User: The target is UPF0311 protein QY95_03133 from Bacillaceae.

Target sequence: MSIETELLFKANIQVAAPIEVGNAGAGIRRVIPITGGTFEGPGMKGEILTGGADYQLIRPDGVTEVVAHYTIQTDDGVPIYITNKGYRHGPKEVIDKIIRGEAVPEGSYYFKTAPVFEVESGSTYDFLNRTIVIGHGVRNPSDVEMTFYQVL

Starting minibinder: SDEEELRRLEERRAGLREEVREVRAELKAAPKDDEERHAELYADRSELEDEQIDAGSQIQRVKRRMQ

Predicted starting complex, target first:
């Protein structure tokens, strides 16, 4: 028996230019501000609120640790807080293109996450407080497309 | 009728789940260095997922009308 998943929602996350902190010893720190966007799935949709960011660390081995904190709001007015942690890595030439803001083929690199959701208890979306979710990411020059799948 | 429409939509949703499973299996089987094939399969999956979103939305609308 294998683990089954089902589409939860797709998100287009608008981002601003990276804030390059540089290498403080553990790796290269980059902060990617989130400026807005939308999400839509079979059972929920709405907007991505401004004020979040992805606090990336590029490790000496070339792996990017992504840690994004942001809030989405459903079209019926329910805010959902997201902590989205994961890894991005691939061939150096592909990753260098992404860092320079150049487009690369989807599938030419690894970008997977495991988000944690927080929503008010008893709301329509309360199931998110007890659901394992995994994500697939695509980094485009000016946005991030995330597709999230709930584990059944 | 609403009942017939709901049945048709739920059958479509079940069919979409099967198509997504097939594309996922093809992605797993595709050679890692075949960039063109991966791009095709990711586009196919994205299109199917858009259809899943649409089917889900329509199911919700029909169920709301039946209340």
């Amino acid at each position: 028996m294998s683990i089954e998943t089902e589409l939860l929602f797709k998100a287009n996350i608008q981002v601003a230019a990276p804030i390059e902190v540089g290498n403080a010893g553990a790796g290269i720190r980059r902060v990617i501000p989130i400026t807005g966007g939308t999400f839509e799935g079979p059972g929920m949709k709405g907007e991505i609120l401004t004020g979040g960011a992805d606090y990336q660390l590029i490790r000496p081995d070339g792996v990017t640790e992504v840690v994004a904190h942001y809030t989405i709001q459903t079209d019926d007015g329910v805010p959902i807080y997201i902590t989205n942690k994961g890894y991005r890595h691939g061939p150096k030439e592909v990753i260098d293109k992404i860092i320079r803001g150049e487009a690369v083929p989807e599938g030419s690199y690894y970008f997977k996450t495991a988000p944690v959701f927080e929503v008010e208890s008893g709301s329509t979306y309360d199931f998110l407080n007890r659901t394992i979710v995994i994500g697939h990411g695509v980094r485009n020059p000016s946005d991030v497309e995330m597709t999230f799948y709930q584990v059944l | 009728s609403d009942e017939e429409e709901l049945r048709r939509l739920e059958e479509r949703r079940a069919g979409l789940r099967e198509e997504v499973r097939e594309v996922r299996a093809e992605l797993k089987a595709a050679p890692k260095d075949d960039e063109e094939r991966h791009a095709e399969l990711y586009a196919d999956r994205s299109e199917l997922e858009d259809e899943q979103i649409d089917a889900g939305s329509q199911i919700q609308r029909v169920k709301r009308r039946m209340q």

Model: Every structure and every verdict on binding here comes from prediction, not measurement.

User: Does the K28E+Y42R variant hold onto the target as well as the starting design?

Model: Yes, and it is predicted to hold even better. In the binder's second helix, Y42 lies against target E106, G107 and H136. R42 keeps the E106 contact and hydrogen-bonds to its backbone, plausibly suiting this acidic spot. Binder Q60 also gains a hydrogen bond to the backbone of target G43. Position 28 makes no steady contact either way, though the edits' effects cannot be separated. This becomes the parent sequence.

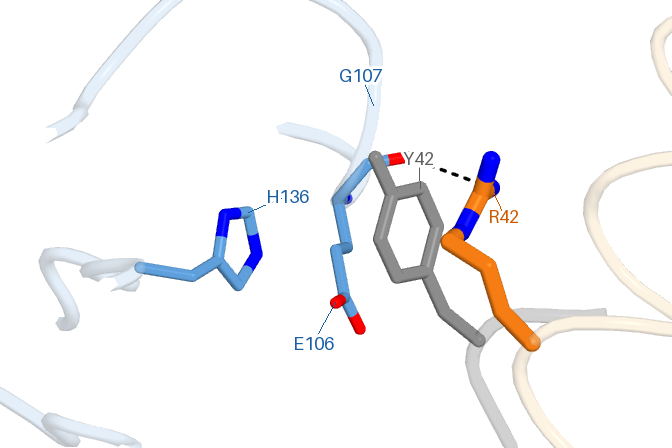
Y42R near target E106, G107 and H136, with the old side chain gray, the new one orange and target residues blue. The close-ups each come from a single predicted structure, whose polar contacts are dashed; some don't hold up in repeat predictions, and the text doesn't count them.

User: What would you expect K32F+E51K+Q52E to do to binding strength?

Model: Probably weaken it greatly, as no reliable binding pose emerges. In the parent sequence, loop residue K32 and second-helix E51 make no steady target contact, and Q52 only grazes target L7 and P42. Such sparse contacts don't explain the drop.

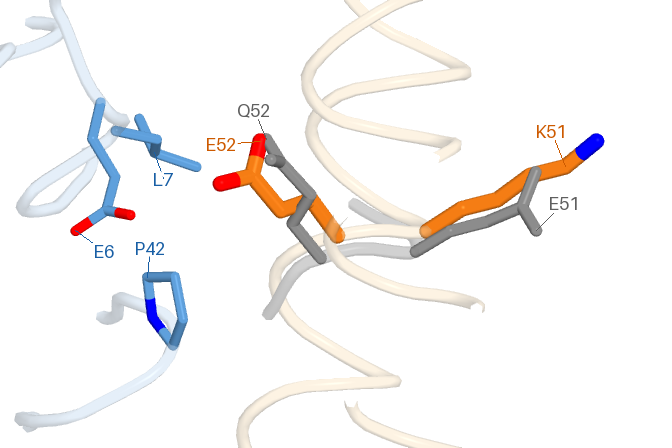
Q52E and E51K with target E6, L7 and P42.

User: I only have budget for variants that improve binding. Does K32F+Q52E qualify?

Model: It doesn't; predicted binding falls sharply. The pose is uncertain even with binder E51 retained, so the previous loss does not require E51K.

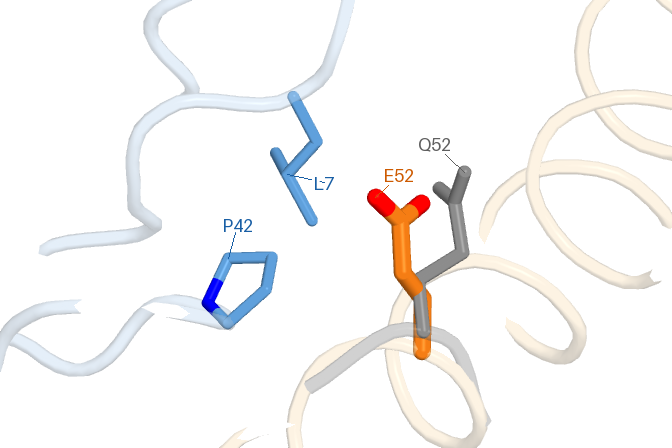
Q52E beside target L7 and P42.

User: Does V23I+K32F+Q52E grip as well as the parent sequence?

Model: No, it is predicted to grip far less well. V23, in the binder's first helix, has no steady target contact, and enlarging it to isoleucine does not restore a dependable pose.

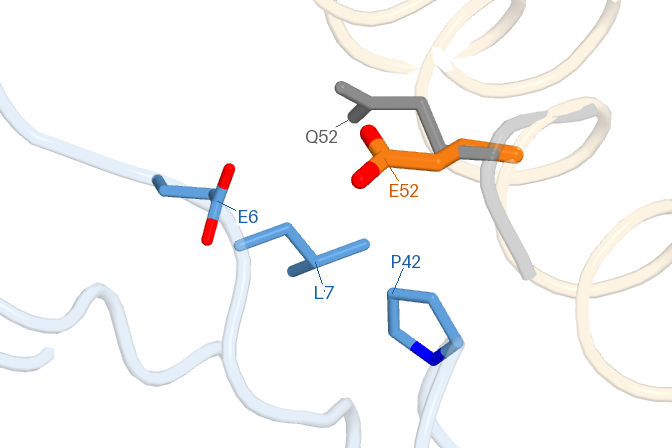
Q52E with target E6, L7 and P42.

User: What should K32F+E51K do to binding?

Model: Probably weaken it. Neither position engages the target before or after, but binder Q60 loses its hydrogen bond to target G43. A pose survives here, suggesting that Q52E contributes to the larger losses when paired with K32F in this parent sequence.

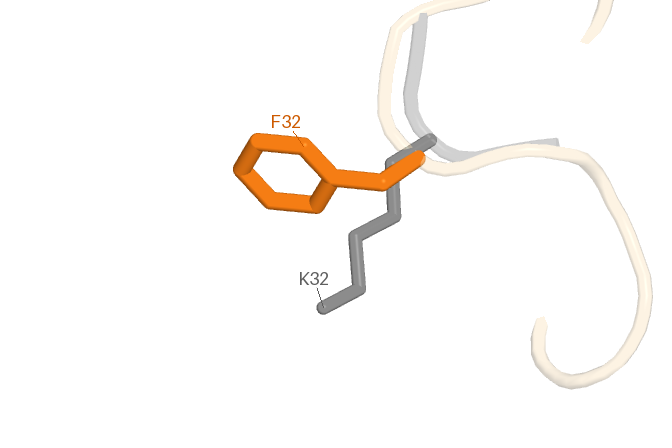
K32F, with no target residue close enough to draw.

User: Does E35P+Q52E earn a place in my budget?

Model: It doesn't; predicted binding goes down. Position 35, early in the binder's second helix, stays off the target. E52 rests more fully against target L7 and P42 than Q52 does, binder R17 packs against target E6, and binder R45 gains a salt bridge to target E106. These added contacts leave the decline unexplained.

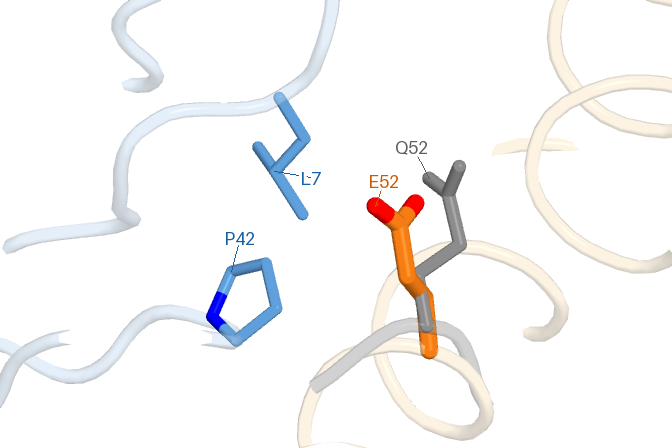
Q52E next to target L7 and P42.

User: Does R17G+Q60A keep its hold on the target?

Model: It is predicted to hold less well. First-helix R17 gives up its salt bridge to target E6, and second-helix Q60 its packing and backbone hydrogen bond at target G43. Neither small replacement makes steady contact, and glycine can also destabilize a helix. Either edit could be responsible.

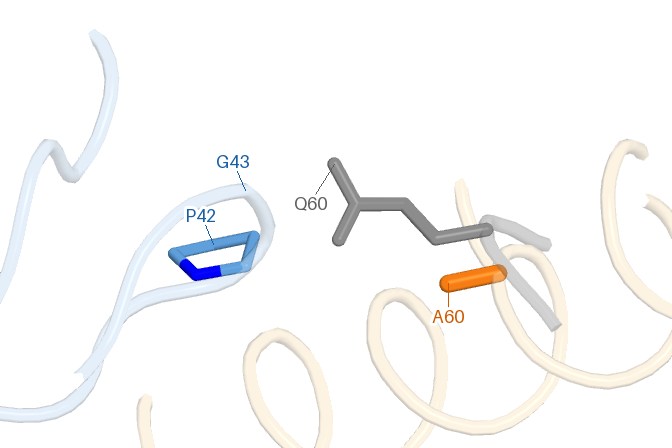
Q60A near target P42 and G43.

User: What effect would you expect from R42K+R45K?

Model: Probably weaker binding. K42 loses the arginine's packing and backbone hydrogen bond at target E106. K45 hydrogen-bonds to target Y149, which R45 only brushes, but the bond from binder Q60 to target G43 disappears. Charge is preserved, so arginine's reach and broad hydrogen-bonding tip may be what matters.

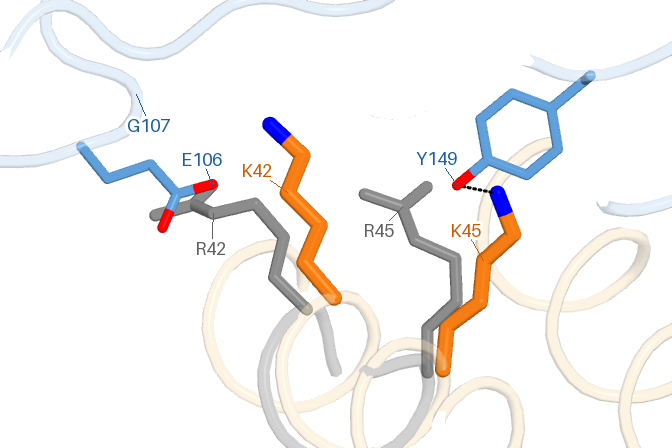
R42K and R45K with target E106, G107 and Y149.

User: Is V23I+Q52E+Q60I worth paying for?

Model: It is; predicted binding goes up, and the pose shifts. I60 trades glutamine's contacts with target G43 for packing on target P42, a natural nonpolar pairing. E52 settles against target L7, while I23 stays off the interface.

Binder R13 takes over the salt bridge to target E6 from R17, which now hydrogen-bonds to the backbone of target T5. Binder R42 loses its backbone bond to target E106, and binder E49 leaves target L7. Q60I is the only edit not seen earlier, but it is never tested alone. All three carry forward into the new parent sequence.

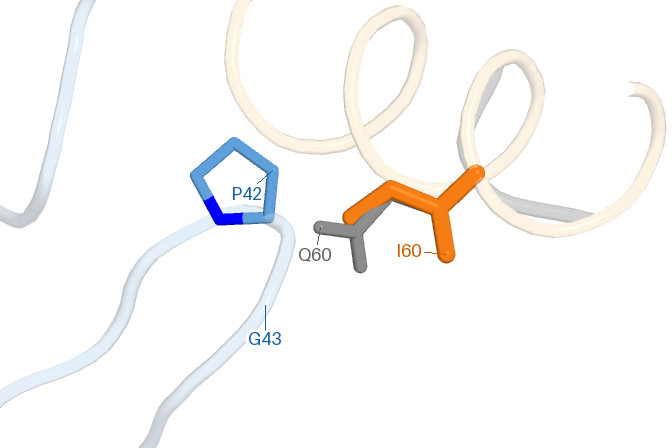
Q60I near target P42 and G43, with the old binder overlaid on the new pose.

User: Does V20E+R24S+E49A hold on as well as that new parent sequence?

Model: No, its predicted hold is far weaker, with no trustworthy pose. In the parent sequence, binder R24 lies against target H136 and hydrogen-bonds to T147 and Y149, while binder E49 forms a salt bridge with target K10. Serine is probably too short to stand in for R24, and alanine has no charge. V20E also adds charge where the binder skims target Y149. Any of these could contribute.

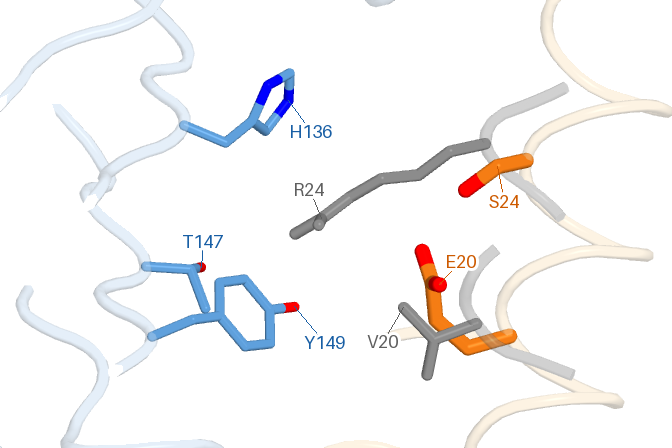
R24S and V20E with target H136, T147 and Y149.

User: How would you expect K32F+E35P to affect binding?

Model: Probably strengthen it. In this pose, the binder's loop K32 already touches target S108, and F32 extends that contact to V94 and P105, nonpolar partners that suit an aromatic ring. Binder P31 gains packing on target G107 and S108, and binder H38 hydrogen-bonds to the backbone of target E106. P35 makes no steady contact but might stabilize the start of its helix.

Both edits appear in earlier, weaker variants, so their benefit may depend on the shifted pose bringing the loop within reach. This is the new parent sequence.

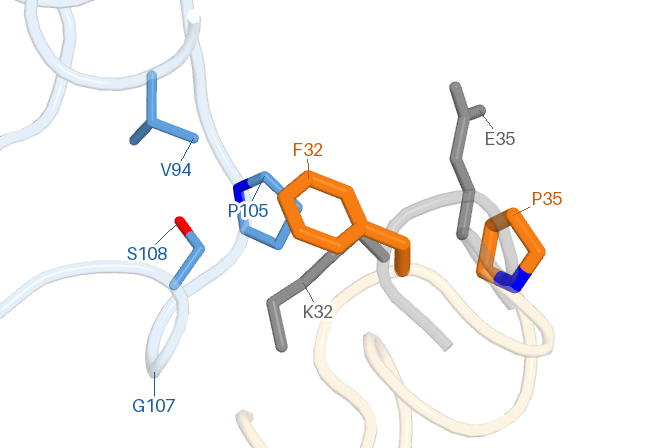
K32F and E35P with target V94, P105, G107 and S108.

User: Does L27Q+E49T qualify as an improvement?

Model: It doesn't; predicted binding drops steeply and the pose becomes unreliable. First-helix L27 packs against target E106, and glutamine makes that position more polar. T49 lacks the charge for the salt bridge to target K10. Both losses are plausible causes.

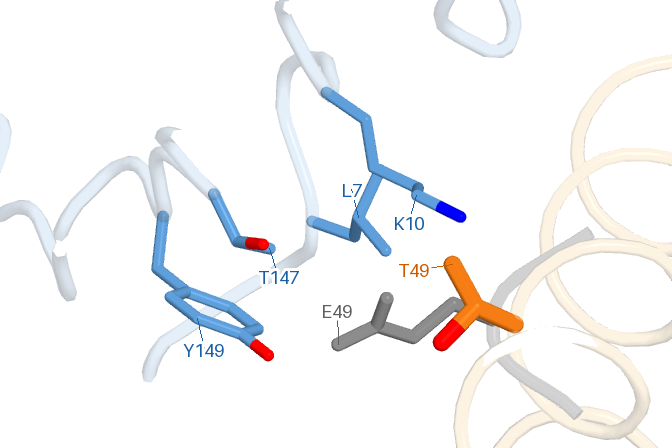
E49T with target L7, K10, T147 and Y149, the variant overlaid on the earlier pose.

User: Does L27F+E52P maintain the parent sequence's grip?

Model: No, the predicted grip is far weaker, with no convincing pose. Phenylalanine may fit poorly where binder L27 meets target E106. Proline replaces a residue resting on target L7 and, in mid-helix, is likely to disrupt the binder's backbone, so L27F cannot be judged separately.

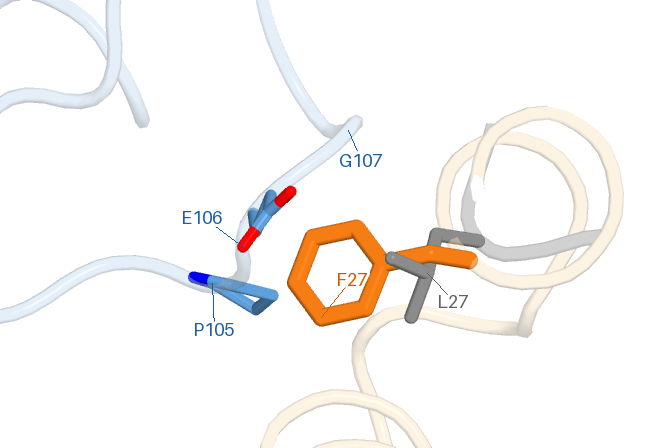
L27F with target P105, E106 and G107, the variant overlaid on the earlier pose.

User: What would E28V+I53H do to binding strength?

Model: Probably reduce it greatly; no dependable pose is found. Binder I53 nestles among target L7, K10, E40, G41 and P42, where a flat, polar histidine may fit badly. Binder E28 now touches target G107, and valine is shorter and less favorable in a helix, so it could share the blame.

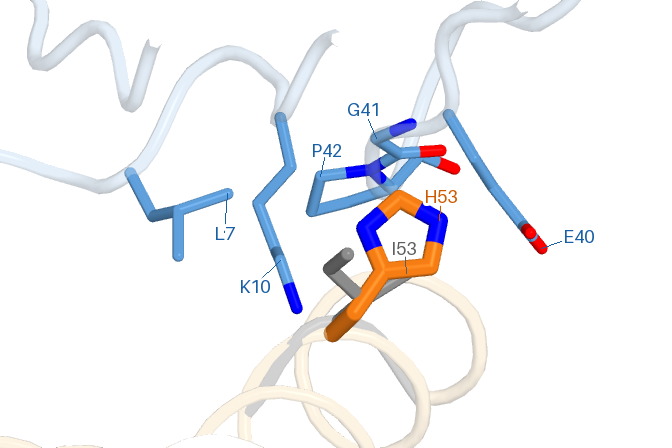
I53H with target L7, K10, E40, G41 and P42, the variant overlaid on the earlier pose.

User: Should I spend my budget on L27M+R42N?

Model: No; predicted binding falls a long way. M27 loses leucine's contact with target E106. In the parent sequence, binder R42 forms salt bridges with target E106 and E145 and hydrogen-bonds to N140, whereas short, neutral N42 hardly reaches E106. The pose shifts too: binder R17 returns from target T5 to E6, replacing R13, and binder E49 regains target L7. Losing the arginine's network is a likely contributor, though not an isolated one.

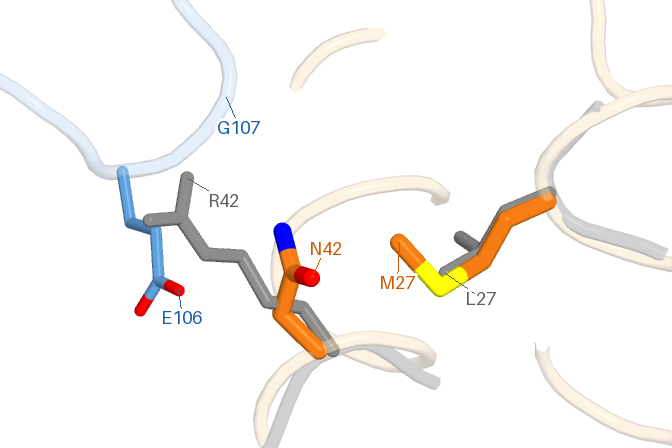
R42N and L27M near target E106 and G107, with the old binder overlaid on the new pose.

User: Does R17H+L27Q hold on as well as the parent sequence?

Model: No, it is predicted to hold far less well, and its pose is unresolved. Binder R17 hydrogen-bonds to target T5, including its backbone, and lies against Y149; histidine may be too short to do both. L27Q again replaces the leucine on target E106. Every variant altering L27 fares much worse, but each carries another edit.

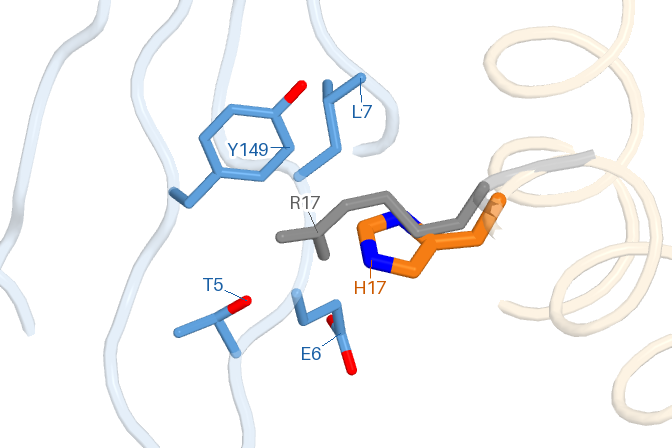
R17H with target T5, E6, L7 and Y149, the variant overlaid on the earlier pose.

User: Which design comes out best, and what does this target want?

Model: The best carries V23I+K28E+K32F+E35P+Y42R+Q52E+Q60I. It is predicted to bind far better than the start, with a confidently modelled interface.

Final sequence: SDEEELRRLEERRAGLREEVREIRAELEAAPFDDPERHAELRADRSELEDEEIDAGSQIIRVKRRMQ

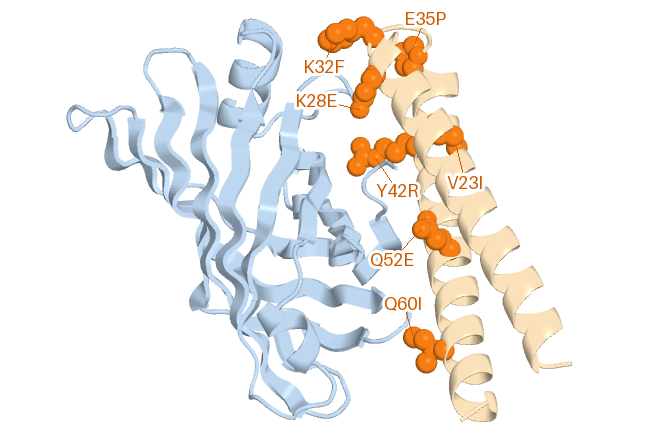
The final complex, with the target pale blue, the binder pale orange and side chains that differ from the start as orange spheres.

The predictions favor long, charged side chains at the target's polar sites. Binder R13 pairs with target E6, R17 reaches target T5 and Y149, and R24 reaches target H136, T147 and Y149. Binder R42 and R45 meet acidic target E106 and E145, while binder E49 and D50, helped by S46, engage target K10.

They also favor nonpolar packing: binder I53 against target L7 and the E40 to P42 stretch, I60 on target P42, L27 on target E106, and P31 and F32 along the target's P105 to S108 loop, with F32 also reaching V94. That phenylalanine appears useful only once the loop sits close to the target.

They argue against shortening the interface arginines, removing the charge at binder 49, replacing L27 or I53, and putting proline in mid-helix. Since all these edits come in combinations, each preference remains an inference that may depend on the surrounding sequence and pose.